# Reading a nanobody interface with a YugN-like protein

The target is a YugN-like family protein from Priestia: MKFEYAKFDSLKVDLDLLDEIMHQFGLVRAGQWDYERVTYDRKFEFQRDTFYLRVQGHAISGDVGGRHAVIHLMTPLLGKHYYPHGVEYGDGEYFPPSLVEQCEKILTQIKSQLETVQL

The binder is a nanobody (VHH) that starts with this sequence: QVQLVESGGALVQPGGSLRLSCAASGFISAIKEMRWYRQAPGKEREWVAGILSRSGYTSYEDSVEGRFTISRDDARNTVYLQMNSLKPEDTAVYYCAAIVIRPGLPAAQYWGQGTQVTVSS

Computed backbone of the complex, before any changes:
């Protein structure tokens, strides 16, 4: 699912500051090499299911693998892991309401921090 | 607690140059970025330039890139804005800002009192 009302797509943040803030909220940066995009994931175990809160952004200045980048954030996602196929972020998925509320609270706090440090 | 003091604002002619200074004091070890902002009369405050504390990487707003240079002197805890090829539209109060991020605390932005730059024939 998408958190379109979170309004993350208005935020432009220095990558170094973005990394620090995301880590404070348990979102871990993906280890894959990419010059243009960053991905931050937080894993949730809910009953027997695994879910990921995902925040992505793309470089509008500099390179992600370089010394510095300015990141334009994208709409956050929530996905369910289907073993062994991977994570499904599509609109047709059902998510527990308590998990959605937890993610909305986390995203509100992240947005507040990012607004303080954005360009 | 971070305190910032700007200086060096003046009246200059178009095409002239000016160097602003921002001296930082207090709990400066938590500063992640130093920035310059400006506010023209009747307008919103706008970002001008920034320098990251760890890497020293610099960034600029499009209208000043190539004319302005942000730099720092770590020994004096001072950040500079060298402004060249000044234009009347650069007239504003210039503010220094410090971005502070610490684990377990909300991110914060500290401001100086500002220094007036006037570009006038």

On one side of the target's site lie the acidic Asp14, Asp16 and Glu20, with Arg67 and His68 nearby. Leu17, Ile21 and Val117 form a hydrophobic patch, bordered by Gln24, Gln113 and Thr116, and the target's chain ends in a short tail of Gln118 and Leu119. The nanobody meets this surface with its three binding loops, CDR1 to CDR3, and part of its framework. Residues are numbered sequentially along each chain, without an antibody numbering scheme.

Every structure and outcome described here is predicted by computation rather than measured. Each variant makes one replacement in the best design so far and is compared with it.

## CDR2 and CDR1 along the acidic edge

The binder's Leu52, in CDR2, rests against the target's Asp14 and His68. What happens when Leu52His puts a polar ring there? The variant scores about level with the starting design, so leucine stays. Histidine keeps the contact with Asp14 and forms a hydrogen bond to the target's Asp16, but leaves His68. The gain and the loss may simply cancel.

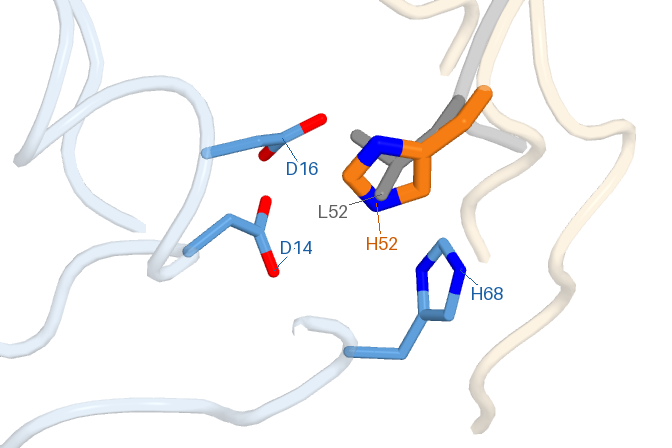
Leu52His, with the old side chain in gray, the new one in orange and the target's Asp14, Asp16 and His68 in blue. In every panel, a dashed line is a polar contact in that particular model; the discussion ignores those that don't recur across predictions.

What about Leu52Ile, which keeps the side chain beside Asp14 and His68 hydrophobic but moves its branch point? The modelled interface is essentially unchanged, and leucine again stays. Isoleucine touches only Asp14, which suggests that reaching His68 from this position matters little.

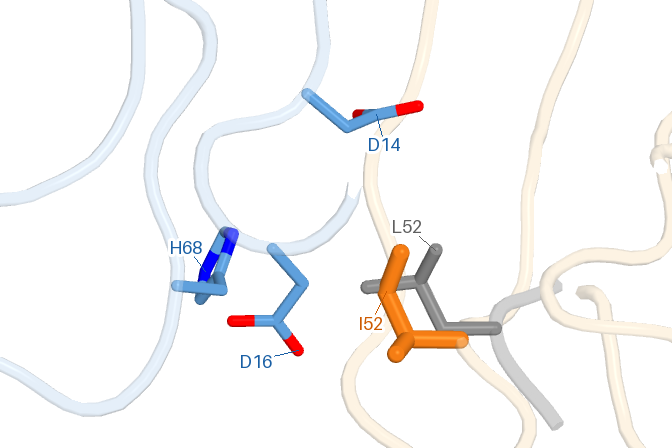
Leu52Ile, shown with the target's Asp14, Asp16 and His68.

In CDR1, the binder's Lys32 lies against the target's Leu17 and forms a salt bridge with Glu20. How does the charge reversal Lys32Glu fare? It scores about the same and is not carried forward. Glutamate still touches Leu17, but now holds a negative charge near Glu20. The contacts do not explain why trading attraction for repulsion makes so little difference.

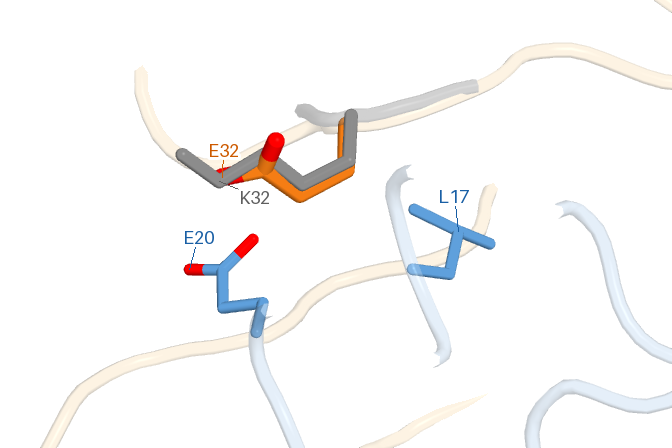
Lys32Glu beside the target's Leu17 and Glu20.

## The hydrophobic patch and its surroundings

Ile101, in the binder's CDR3, nestles among the target's Leu17, Glu20, Ile21 and Val117. What does Ile101Lys do in this partly acidic, mostly nonpolar setting? The modelled interface deteriorates, and isoleucine is retained. Lysine still meets Glu20 and Ile21 and hydrogen-bonds to the target's Gln24, but gives up Leu17 and Val117. Elsewhere in the binder, Ile99 picks up Leu17 while Ala107 loses the target's Thr116. The new polar bond probably cannot repay the poorer cover of the hydrophobic patch.

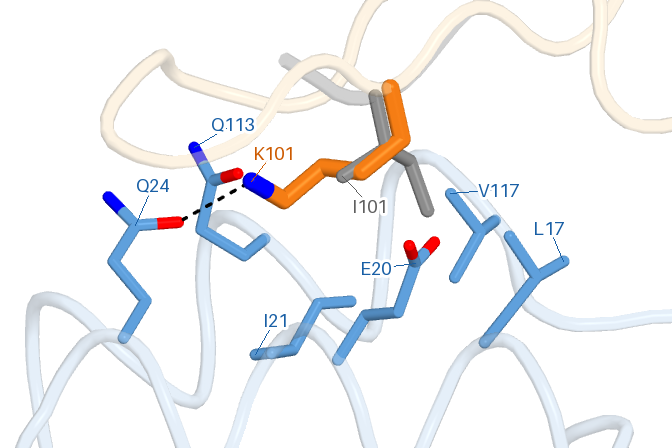
Ile101Lys among the target's Leu17, Glu20, Ile21, Gln24, Gln113 and Val117.

Out in CDR2, the binder's Tyr57 leans on the target's His68. Does exchanging its ring for a flexible, charged chain in Tyr57Arg matter? Here it makes no real difference, and tyrosine stays. Arginine leaves His68 and only grazes the target's Arg67, while the binder's Glu65 gains a contact with the target's Val64, which might offset the loss.

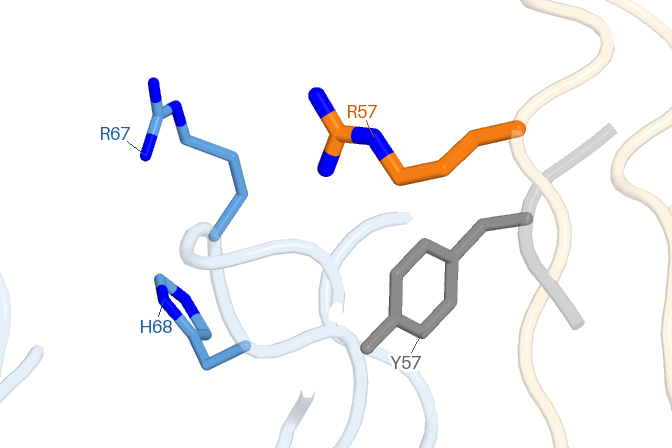
Tyr57Arg with the target's Arg67 and His68.

And if Tyr57Thr puts a much smaller side chain in place of the ring that meets His68? This variant also scores level with the best design so far and is set aside. Threonine still reaches His68, so that contact does not appear to require an aromatic ring.

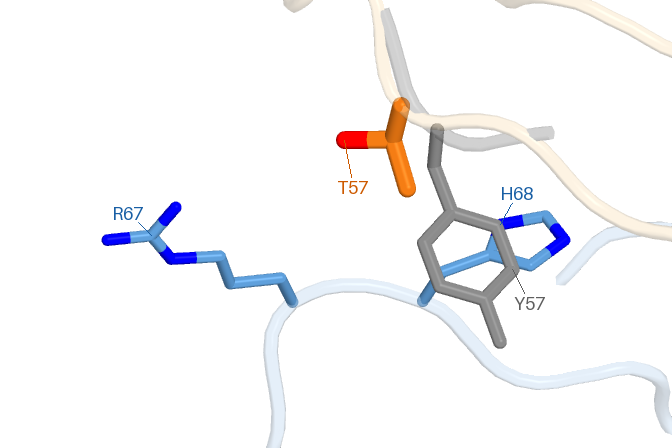
Tyr57Thr near the target's Arg67 and His68.

The binder's Lys32 still touches Leu17 and pairs with Glu20 on the target. What comes of Lys32Arg, which carries the same charge on a broader group? The variant scores above the starting design and becomes the best design so far. Arginine preserves both interactions and also lies closely against Glu20. Since glutamate here scores like lysine, the added packing is a likelier explanation than charge alone.

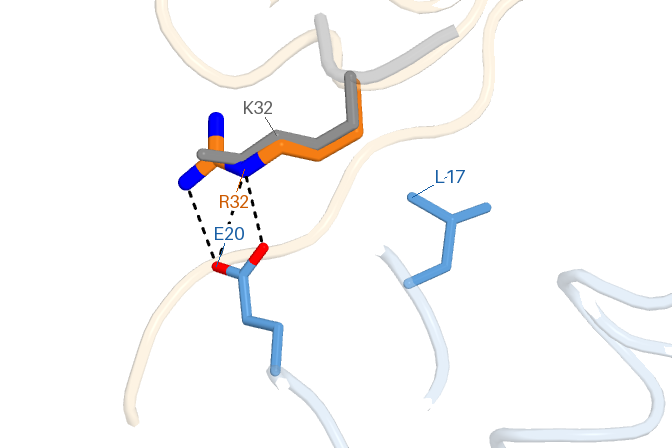
Lys32Arg beside the target's Leu17 and Glu20.

With Arg32 now in the binder, how does Tyr57Arg fare as it again removes the ring from the target's His68? This time the modelled interface deteriorates, so tyrosine remains. Arginine does contact His68 here, and the contacts offer no clear reason for the decline. A replacement's result in one design need not carry over even to a close relative.

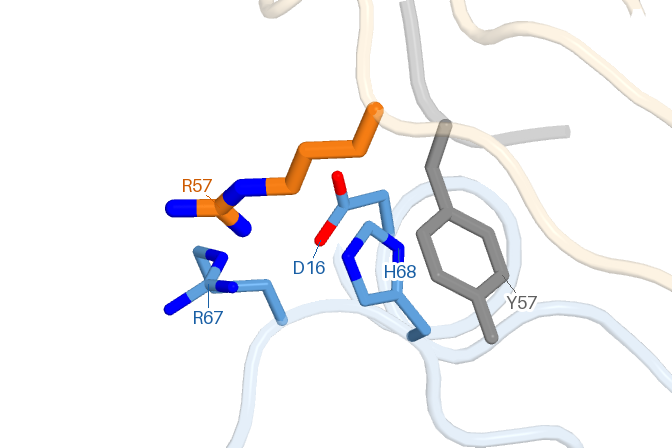
Tyr57Arg, shown with the target's Asp16, Arg67 and His68.

## CDR3 and CDR1 across the target's helices

The binder's Gln109, in CDR3, only brushes the target's Thr116. What follows when Gln109Arg lengthens it and adds a positive charge? The modelled interface improves, and Arg109 is carried forward with Arg32. Arginine settles against Thr116 and hydrogen-bonds to the target's backbone at Thr116 and Gln118. Its reach and its hydrogen-bond donors probably suit the end of a helix, where backbone carbonyls often lack partners.

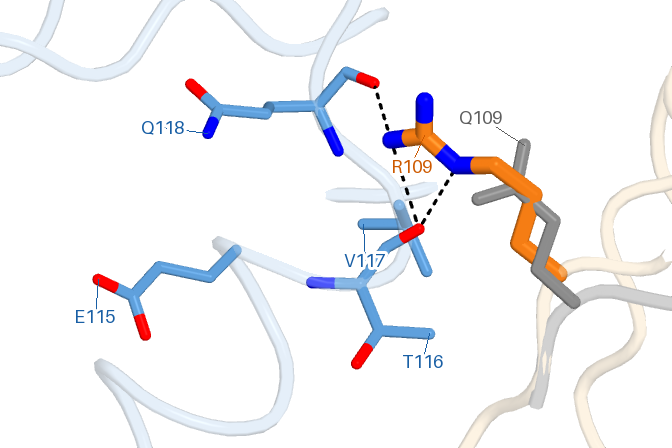
Gln109Arg with the target's Glu115, Thr116, Val117 and Gln118.

The binder's Ile101 spans the target's Leu17, Glu20, Ile21 and Val117. How does the patch respond to the larger hydrophobic group of Ile101Trp? The variant scores below the best design so far and is dropped. Tryptophan keeps Leu17, Glu20 and Ile21 but misses Val117, as lysine does. The position seems to need a shape that bridges both helices, which nonpolar bulk alone does not supply.

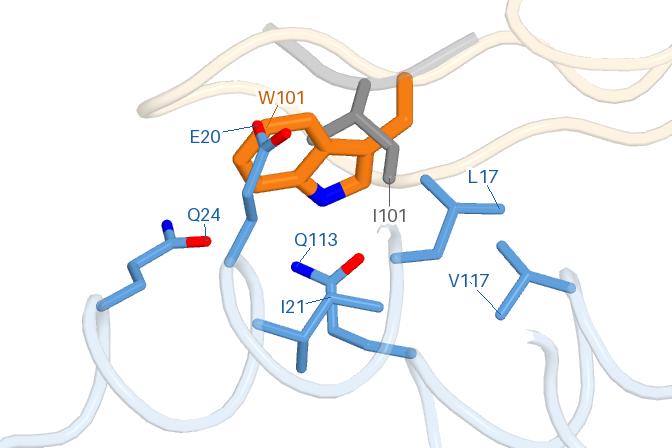
Ile101Trp among the target's Leu17, Glu20, Ile21, Gln24, Gln113 and Val117.

Nearby, the binder's Ile99 sits against the target's Val117. What is the effect of introducing an amide with Ile99Gln? The modelled interface deteriorates, and isoleucine stays. Glutamine touches both Val117 and Leu17 on the target, and the binder's Glu33 also reaches Leu17, but Ile101 loses Val117. Polar groups against a nonpolar surface may be costly, as may the disturbance to Ile101.

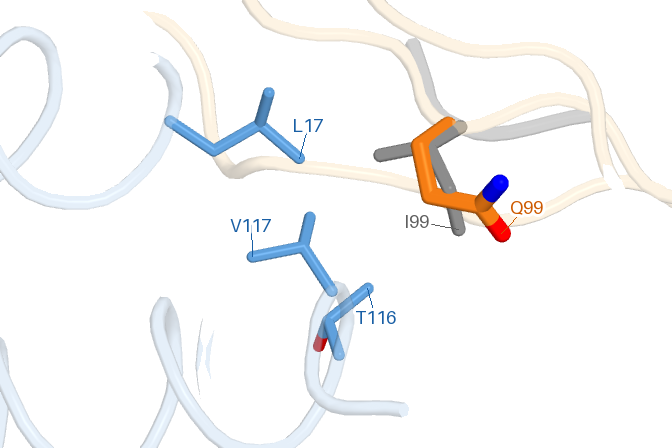
Ile99Gln beside the target's Leu17, Thr116 and Val117.

In CDR1, the binder's Glu33 sits close to the target's Asp14, which is also negative. Where does the small, neutral side chain of Glu33Ser leave the design? It scores above the best design so far, and Ser33 joins the two arginines. Serine makes only glancing contact with the target's Leu17, so the benefit probably comes from removing repulsion. The like charge tolerated at binder position 32 suggests that such penalties depend on location.

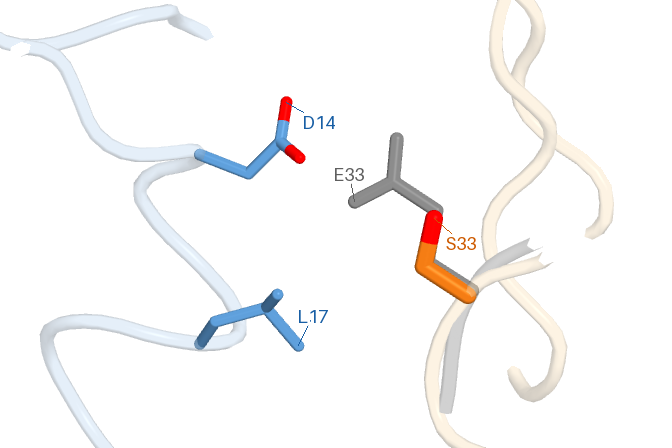
Glu33Ser with the target's Asp14 and Leu17.

## The last helix, the tail and the rim

Pro106, in the binder's CDR3, scarcely reaches the target's Gln113. Does Pro106Leu, with a freer backbone and a longer side chain, change anything? The modelled interface holds steady, and proline is kept. Leucine is just as marginal a neighbor of Gln113, suggesting that this position lies outside the working surface.

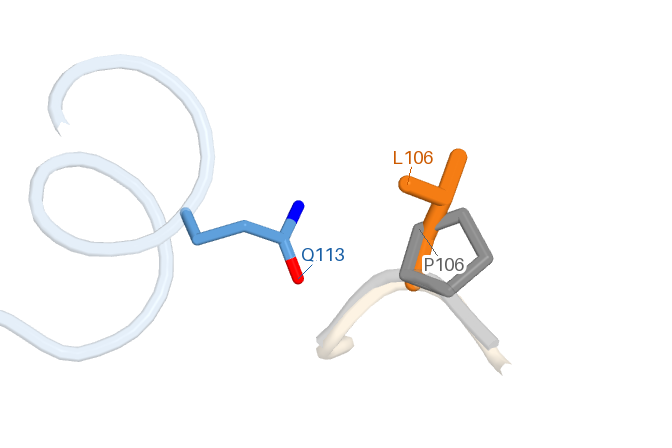
Pro106Leu near the target's Gln113.

The binder's Arg109 lies against the target's Thr116 and bonds to the backbone of Thr116 and Gln118. Now that Ser33 is present, what happens if Arg109Gln restores the starting residue? The variant scores below the best design so far, so arginine stays. Glutamine loses the backbone bonds and hardly meets Thr116, while the binder's Arg35 and Tyr37 both lose the target's Leu119. Arg109 may therefore help hold the tail where other binder residues can reach it.

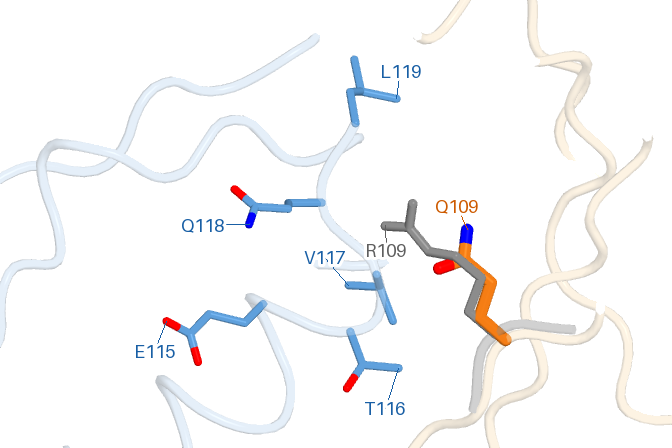
Arg109Gln with the target's Glu115, Thr116, Val117, Gln118 and Leu119.

The binder's Ala107 touches the target's Thr116 and uses its own backbone to hydrogen-bond with Gln113. What does extra hydrophobic bulk do in Ala107Leu? The modelled interface deteriorates, and alanine is retained. Leucine contacts the target's Ile21, Gln113, Thr116 and Val117, but the backbone bond disappears. Elsewhere in the binder, Arg102 gains a backbone bond to Gln24 and Arg32 loses Leu17. The binder's Arg35 comes to rest against Val117, but loses Leu119 and its bond to the Gln118 backbone. The larger side chain seems to gain local contact by shifting how the whole binder sits.

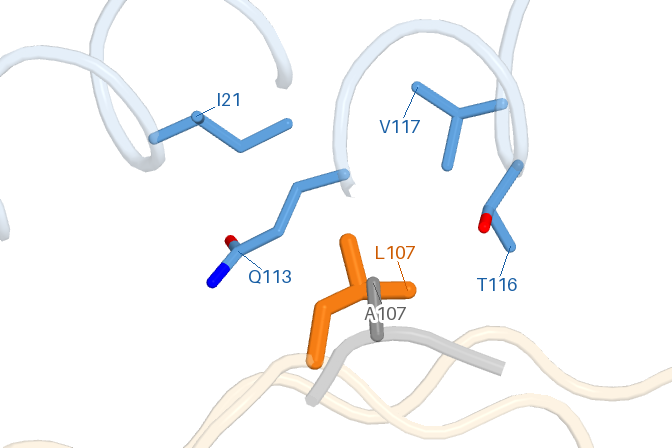
Ala107Leu among the target's Ile21, Gln113, Thr116 and Val117.

Leu105, also in CDR3, only skims the target's Gln113. How is a negative charge received there in Leu105Glu? The variant scores about the same, and leucine stays. Glutamate remains at the fringe of Gln113, probably too far out for its charge to matter.

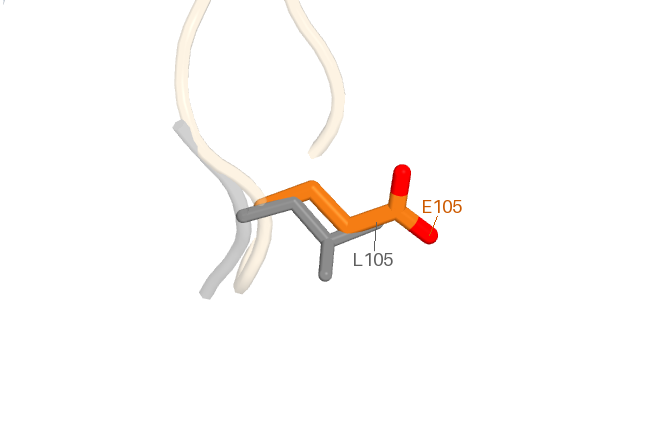
Leu105Glu, with no target residue close enough to be drawn.

Would a ring, through Leu105His, alter that faint encounter between leucine and Gln113? The modelled interface neither improves nor deteriorates appreciably, and the replacement is not kept. Histidine also makes little contact with Gln113, consistent with a position that mostly faces solvent.

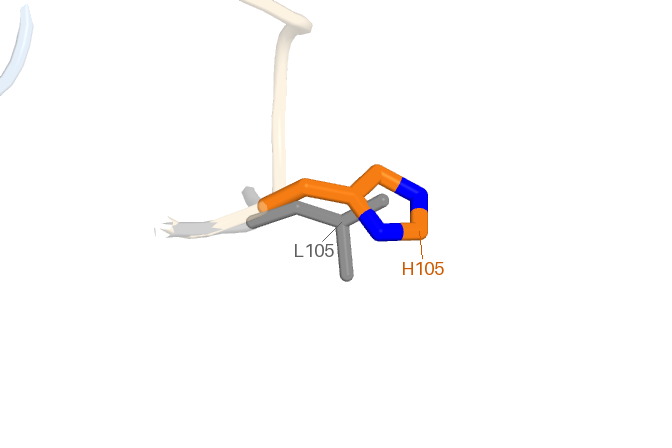
Leu105His, with no target residue near enough to appear.

What if Arg109Tyr puts an aromatic ring in place of the binder's arginine, which touches Thr116 and bonds to the target's backbone at Thr116 and Gln118? The variant scores far below the best design so far, and arginine remains. Tyrosine still touches Thr116 but makes neither backbone bond. Although the binder's Arg102 gains a backbone bond to Gln24, its Arg32 loses Leu17, and its Arg35 loses both Leu119 and the salt bridge to Asp14. Taken with the glutamine variant, this suggests that the backbone bonds matter most, and a rigid ring may further unsettle the neighboring contacts.

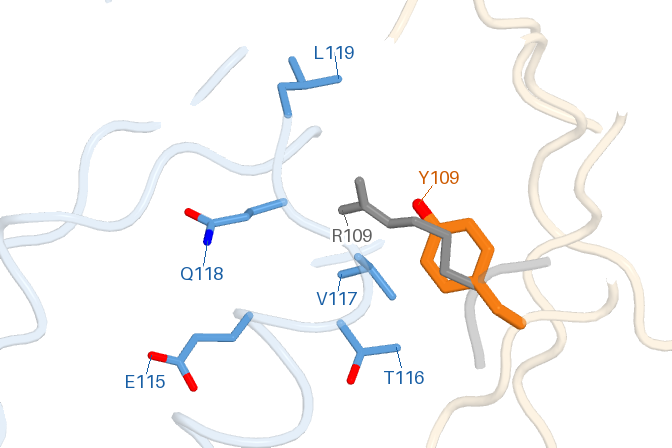
Arg109Tyr with the target's Glu115, Thr116, Val117, Gln118 and Leu119.

In the best design so far, the binder's Tyr57 lies against both Arg67 and His68 of the target. How does the slimmer, polar side chain of Tyr57Gln compare? It scores about level, so tyrosine stays. Glutamine keeps both contacts, again suggesting that the ring itself is dispensable.

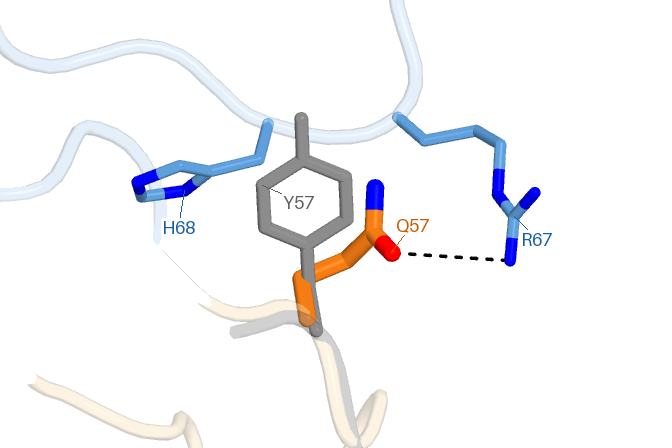
Tyr57Gln beside the target's Arg67 and His68.

## The interface as a whole

The best design overall combines Lys32Arg, Glu33Ser and Gln109Arg. It scores far above the starting design, and its interface is predicted with confidence.

Its sequence is: QVQLVESGGALVQPGGSLRLSCAASGFISAIRSMRWYRQAPGKEREWVAGILSRSGYTSYEDSVEGRFTISRDDARNTVYLQMNSLKPEDTAVYYCAAIVIRPGLPAARYWGQGTQVTVSS

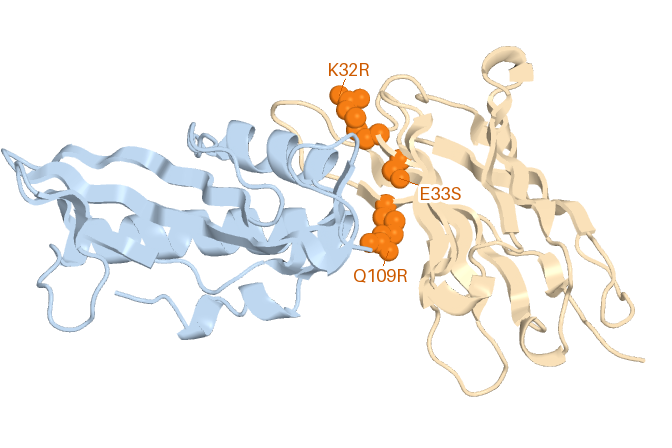
The final complex, with the target in pale blue, the binder in pale orange and the side chains that differ from the start as orange spheres.

Against the target's hydrophobic patch, the predictions favor branched, nonpolar side chains: the binder's Ile99 on Val117, and Ile101 spanning Leu17, Ile21 and Val117. Beside them, they favor a small residue at binder position 107, whose backbone can bond to Gln113. At the end of the target's last helix, they favor arginine at binder position 109, apparently for its hydrogen bonds to the backbone of Thr116 and Gln118.

Along the acidic edge, the preferred binder residues are arginine at 32, lying against Glu20, and a small, neutral serine at 33. In the final model, the binder's Arg35 also links Asp14 to the target's tail, Arg54 pairs with Glu20, and the framework's Tyr37 and Trp47 meet Leu119, though no variant tests these residues. Binder positions 52, 105 and 106 tolerate the replacements tried, as does 57 apart from arginine once Arg32 is present.

The predictions argue against a negative charge at binder position 33, polar or charged side chains at 99 and 101, extra bulk at 101 or 107, and replacements at 109 that give up the hydrogen bonds to the target's backbone.